Mutating a nanobody against a ribosomal protein acetyltransferase

The target was [ribosomal protein bS18]-alanine N-acetyltransferase from Parashewanella, possibly a single domain of it: MNTTAQNQFKFVTTKKQHLEQILEIENSAHSYPWSESNLSSCFSRLYHNTGVELNGKLVAFSIIHQVVDESTLMDICVHPNYQGFGFGKQLLIHAIDQAKNRNSAVMMLEVRASNHKALSLYEHLGFTETHRRKEYYQADSKREDAIMMELRFD

The starting nanobody, numbered sequentially along its chain, was: QVQLQESGGGLVQPGGSLRLSCAASGDFFSGFPVGWYRQAPGHQRELVAVKFSDGAELYTESVKGRFTISRDNARKMVYLQMNSLKPEDTAVYYCNARRVVRRGNRLGRYDYWGQGTQVTVSS

Predicted starting complex, target first:
Amino acid sequence: MNTTAQNQFKFVTTKKQHLEQILEIENSAHSYPWSESNLSSCFSRLYHNTGVELNGKLVAFSIIHQVVDESTLMDICVHPNYQGFGFGKQLLIHAIDQAKNRNSAVMMLEVRASNHKALSLYEHLGFTETHRRKEYYQADSKREDAIMMELRFD
Amino acid sequence: QVQLQESGGGLVQPGGSLRLSCAASGDFFSGFPVGWYRQAPGHQRELVAVKFSDGAELYTESVKGRFTISRDNARKMVYLQMNSLKPEDTAVYYCNARRVVRRGNRLGRYDYWGQGTQVTVSS
Repeated sequence: MNTTAQNQFKFVTTKKQHLEQILEIENSAHSYPWSESNLSSCFSRLYHNTGVELNGKLVAFSIIHQVVDESTLMDICVHPNYQGFGFGKQLLIHAIDQAKNRNSAVMMLEVRASNHKALSLYEHLGFTETHRRKEYYQADSKREDAIMMELRFD
Repeated sequence: QVQLQESGGGLVQPGGSLRLSCAASGDFFSGFPVGWYRQAPGHQRELVAVKFSDGAELYTESVKGRFTISRDNARKMVYLQMNSLKPEDTAVYYCNARRVVRRGNRLGRYDYWGQGTQVTVSS
């Protein structure tokens, strides 16, 4: 989906009042969701939080942490019912543009090695792998490797 | 298990209108997003319209303003009203319903498709 979704949704700054919707999206989409405490801690001044709103309803969100010229994609999540329509890609493109506007030199992220969908999206947008941390993420039977990636703007 | 059956396709002149219908049976649930996709010869299947359970709608740009998706949950019907039809709308149109389930730590996404109905717009 390349074109139609762009004109039928809008980006919004997500604030603490959106926490219930953010938590619902997080819990529905991730196998190992962040806690309410963790998500609620992401509304301080170093965080840049964006959502996708469709017909007045929040359907996706991203959380960016930025200190000076280094930004990190802490979380990006699309509600499962709204996946497959390009919202995740559009949200990430938007977050990258906003980080550039804030004079970021780089955006970094961590992703589970098994999350091939996310890896494919990040690679498509120009992220490259920097290293791996073995057995970093918890999983059903054993811990799972994390892949560290970056997109440089400089 | 969900079965979908389309109807209402046919031959129409440019500028004309058609209304496609899709009858759902089986375990169809009003919470499923429903949609219409189309496939022209030599092209990949593309989204035409989707309607979410909360009433939100998405349309591919080429049909926005001309096509309207709707649903009747009581009758388990999905519709596509197609107005101002153009030759480039010629395709096989497919009804879709999507079910998302969570089983432990795994998300399953299941798409159900109808057999398709041909729409031909020709002068």

All structures and binding outcomes here were computed from modeled complexes, not measured.

1. N105R was predicted to have essentially no effect on binding. In the binder's CDR3, Asn105 had rested against target Ser31 and Tyr32 and hydrogen-bonded to Asp140. Arginine kept the backbone hydrogen bond to Ser31, added another to that residue and formed a salt bridge with Asp140. These contacts brought no clear gain, so the starting design remained the incumbent.

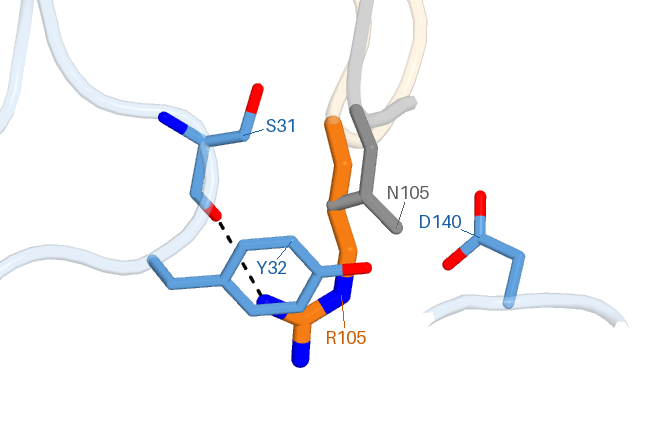
N105R beside target Ser31, Tyr32 and Asp140, with the old side chain gray, the new one orange and target residues blue. The close-ups each come from a single predicted structure, whose polar contacts are dashed; the text goes by what most predictions agree on, which may be fewer bonds.

2. R102K with N105R was likely an improvement in predicted binding, and became the incumbent. In CDR3, Arg102 had hydrogen-bonded to the backbone of target Asn27, Ser28 and His30. Lysine kept the bonds to Asn27 and His30 and lay against Ser28, while Arg105 engaged Ser31 and Tyr32 without the salt bridge. Since N105R alone had been neutral, the gain pointed to lysine, at least alongside Arg105. Its compact charged tip may have better suited the backbone carbonyls where this target helix ends.

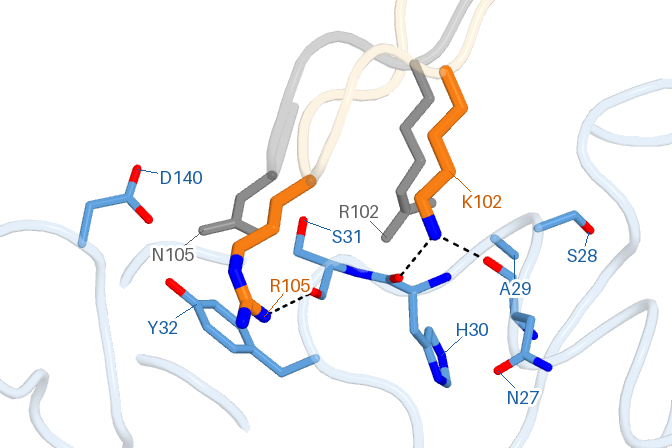
R102K and N105R with target Asn27 through Tyr32 and Asp140.

3. D54M seemed to hurt binding in the model, and was dropped. Asp54, in CDR2, had hydrogen-bonded to target Tyr82 and, through its backbone, to Asn55. Methionine lost those bonds and merely leaned on Asn55 and Lys57. A greasy side chain was probably a poor substitute for a carboxylate beside a tyrosine hydroxyl and a lysine.

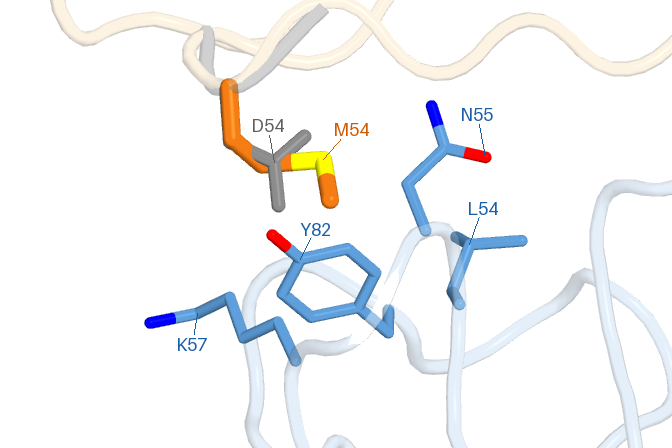
D54M with target Leu54, Asn55, Lys57 and Tyr82.

4. In the K102H variant, predicted binding was far weaker than in the incumbent. Histidine still touched target Ser28 but lost the hydrogen bonds to the backbone of Asn27 and His30. Shorter, stiffer and usually uncharged, it apparently could not do what lysine and arginine both had done. Lys102 stayed.

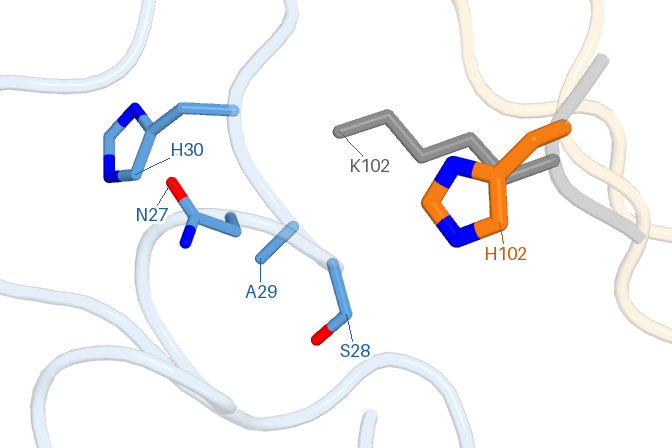
K102H with target Asn27, Ser28, Ala29 and His30.

5. With L107F in place, the binder was expected to bind worse. Leu107, in CDR3, had sat against target Pro80, whereas phenylalanine lay along Ser28, Ala29 and His30. Binder Lys102 also lost its hydrogen bond to His30, suggesting that the ring had intruded on a useful polar site. Leucine was retained.

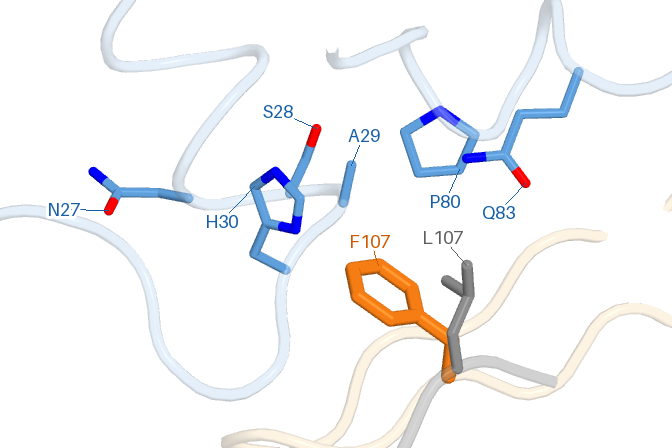
L107F with target Asn27 through His30, Pro80 and Gln83.

6. The variant carrying Y59N and R105M was predicted to associate less readily than the incumbent, and was set aside. In CDR2, Tyr59 had only grazed target Thr4, while Asn59 made a backbone hydrogen bond to Gln8. Met105 kept its own backbone bond to Ser31 and its contact with Tyr32, but lost arginine's additional bond to Ser31. Binder Lys102 also slipped off Ser28. Losing a polar side chain at 105 might have mattered, but neither mutation was tested alone.

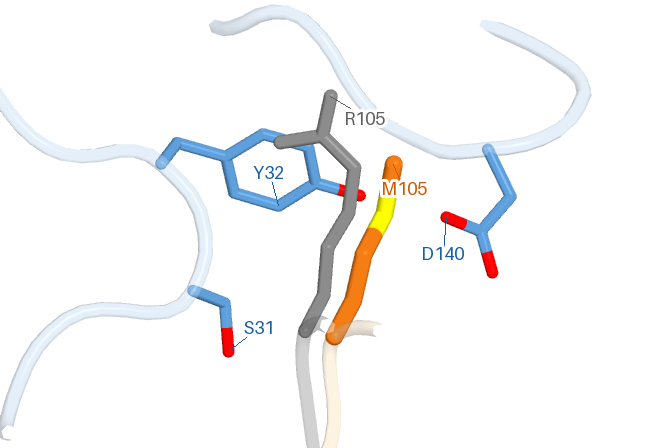
R105M with target Ser31, Tyr32 and Asp140.

7. G55L weakened predicted binding and was not kept. Both glycine and leucine at this CDR2 position only brushed target Asn55, so the contacts did not explain the result. Glycine permits backbone angles that other residues resist, and the loop may have needed that freedom.

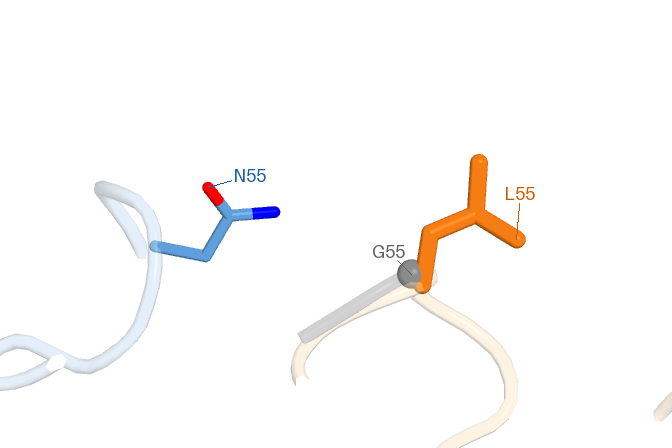
G55L beside target Asn55.

8. A56G was likely a wash for predicted binding, leaving the incumbent unchanged. Ala56, in CDR2, had nestled against target Leu54 and Asn55, while glycine made only glancing contact with those residues and Gln8. Alanine's methyl group had apparently contributed little.

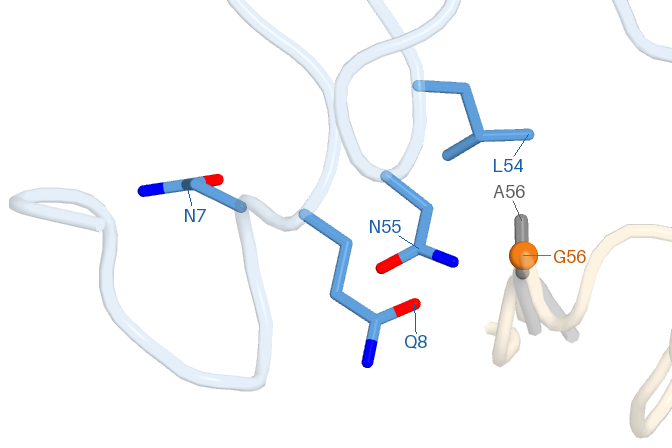
A56G with target Asn7, Gln8, Leu54 and Asn55.

9. P33A seemed to help binding in the model, and this design became the incumbent. Pro33, in CDR1, had scarcely reached target Asn81, and alanine made no consistent contact at all. The interface therefore offered no explanation. Removing proline's backbone constraint may have let the nearby loops settle differently.

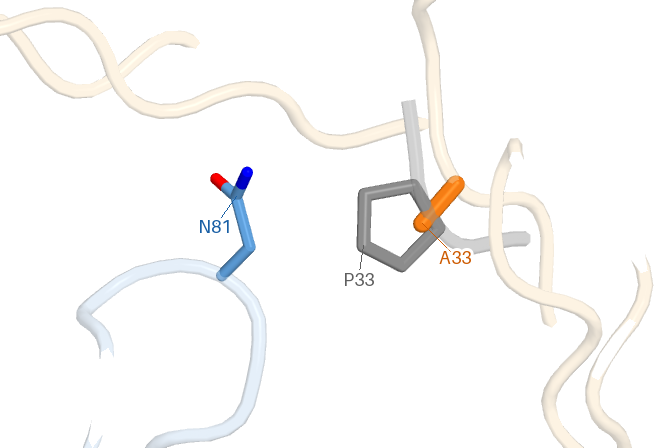
P33A near target Asn81.

10. With F52Q and Y59Q together, computed binding was far weaker than in the incumbent, and both were discarded. In CDR2, Phe52 had fitted against target Leu54, Tyr82 and Phe85, and the backbone of Tyr59 had hydrogen-bonded to Gln8. The variant could not be placed reliably on the target, so its contacts were unknown. Putting polar glutamine into a hydrophobic, aromatic cluster was a plausible cause, although the two mutations could not be separated.

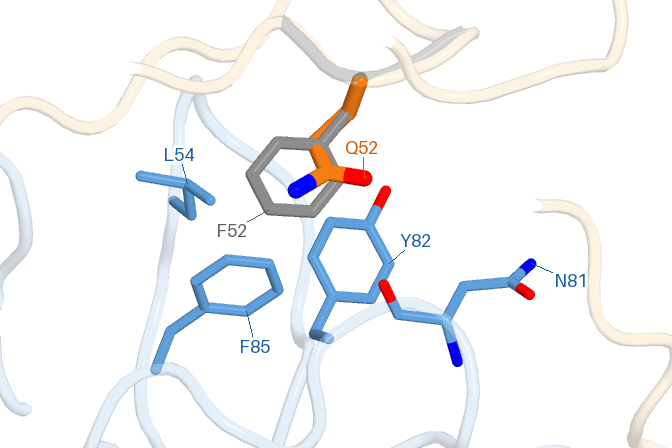
F52Q laid onto the earlier design's pose, with target Leu54, Asn81, Tyr82 and Phe85.

11. With D54Y in place, the binder was expected to bind far worse. Tyrosine lay against target Lys57 but gave up aspartate's hydrogen bond to Tyr82, and a new contact between binder Tyr59 and target Gln6 did not compensate. Together with the methionine result, this suggested that the site favored a small, negatively charged hydrogen-bond acceptor over bulk. Asp54 stayed.

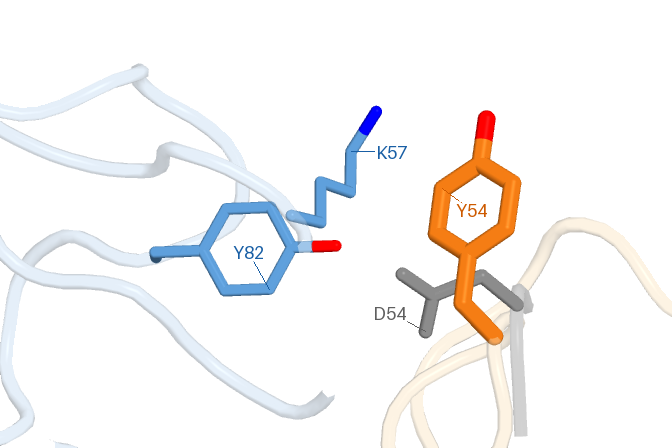
D54Y with target Lys57 and Tyr82.

12. The A56I variant was predicted to associate more readily than the incumbent, and replaced it. Alanine had touched only target Leu54, whereas isoleucine also reached Lys57, although binder Phe52 lost contact with Leu54. A lysine has a hydrocarbon stem beneath its charge, so these strand residues could offer a nonpolar surface. Alanine and glycine had perhaps both been too small to cover much of it.

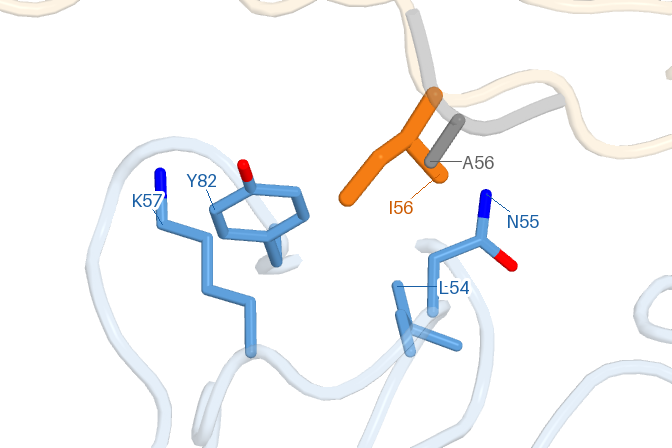
A56I with target Leu54, Asn55, Lys57 and Tyr82.

13. V100I was predicted to weaken binding, so valine stayed. Both side chains at this CDR3 position rested on target Pro80. Elsewhere, binder Phe52 gained contact with target Asn81, while binder Arg109 lost its hydrogen bond to target Gln83. The extra carbon found no new partner and may have nudged the loop out of place.

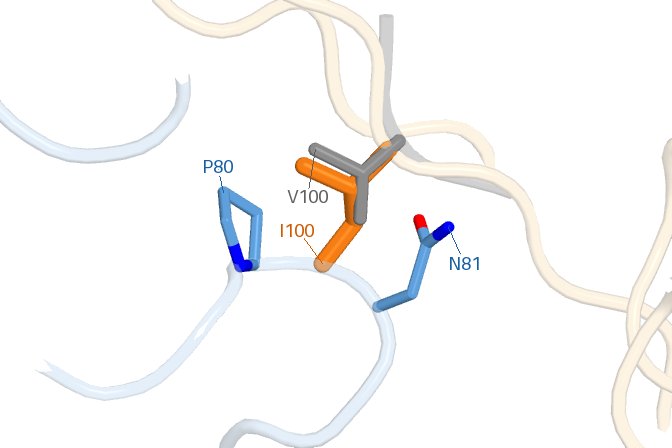
V100I with target Pro80 and Asn81.

14. R109E was likely a setback for predicted binding, and was rejected. Arg109, in CDR3, had hydrogen-bonded to target Gln83, while glutamate found no stable partner. The mutation shortened the side chain, reversed its charge and removed its hydrogen-bond donors. As with V100I, a poorer prediction accompanied the loss of the Gln83 bond, suggesting that this bond mattered.

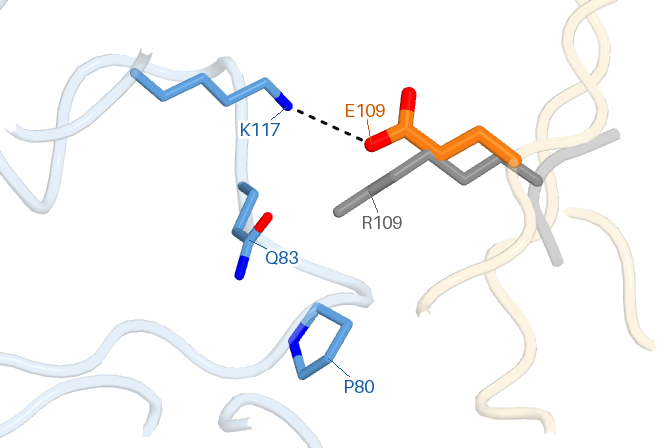
R109E with target Pro80, Gln83 and Lys117.

15. L58W seemed to hurt binding in the model, and was not carried forward. Leu58, in CDR2, had contacted target Gln8 and Phe87. Tryptophan kept Phe87 and spread onto Asn7, Phe9 and Leu54, but the neighboring contacts shifted. The backbone bond from binder Tyr59 moved from Gln8 to Asn7, and binder Glu61 left target Ala5. The large ring probably rearranged the target's N-terminal segment at a cost that its broader contact did not repay.

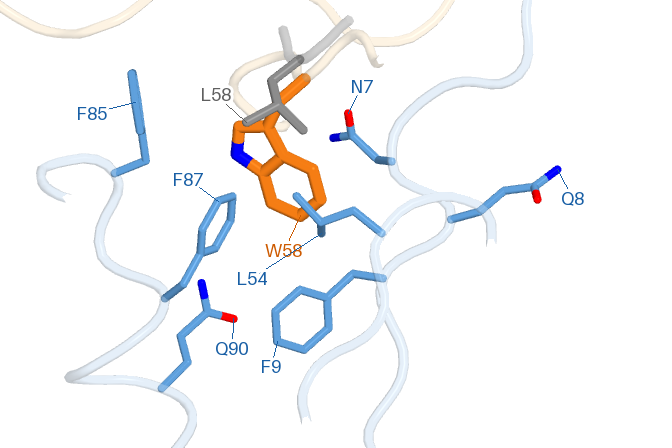
L58W with target Asn7, Gln8, Phe9, Leu54, Phe85, Phe87 and Gln90.

The best design overall was design 12, carrying P33A, A56I, R102K and N105R. It was predicted to bind far better than the starting nanobody, with moderate confidence in its modeled interface.

Its sequence was: QVQLQESGGGLVQPGGSLRLSCAASGDFFSGFAVGWYRQAPGHQRELVAVKFSDGIELYTESVKGRFTISRDNARKMVYLQMNSLKPEDTAVYYCNARRVVKRGRRLGRYDYWGQGTQVTVSS

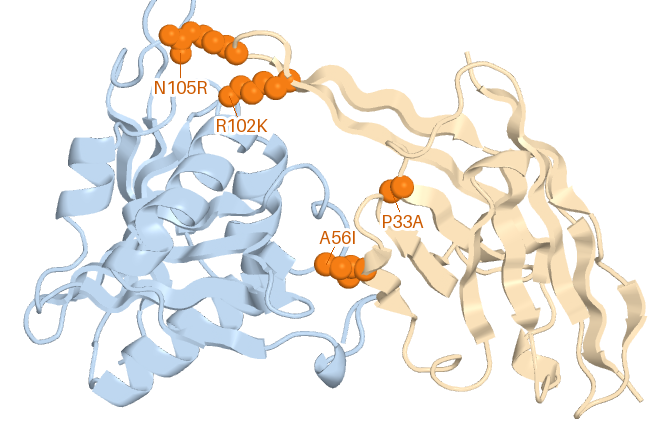
The final complex, with the target pale blue, the binder pale orange and side chains that differ from the start shown as orange spheres.

The predictions favored a hydrophobic CDR2 face with a polar anchor. Binder Leu47, Val50 and Phe52 gathered around target Phe85, with Phe52 also meeting Tyr82, although none was mutated alone. Isoleucine at 56 covered target Leu54 and Lys57, and leucine at 58 suited Gln8 and Phe87. Position 54 favored aspartate, which in the final model hydrogen-bonded to target Tyr82 and formed a salt bridge with Lys57.

In CDR3, the predictions favored long, positively charged donors: Lys102 for the backbone of target Asn27 and His30, and Arg109 for Gln83. Position 105 accepted either asparagine or arginine against target Ser31 and Tyr32, while binder Arg106, never varied, paired with Asp140. Target Pro80 was best served by the modest aliphatic side chains of Val100 and Leu107. At the interface's edge, alanine was preferred to proline at 33, and glycine to leucine at 55.

The changes to avoid, by these predictions, were bulky replacements for Asp54, histidine at 102, glutamate at 109, larger side chains at 58, 100 and 107, and the pairs F52Q with Y59Q and Y59N with R105M. Added bulk helped at 56, but elsewhere it often displaced an existing hydrogen bond.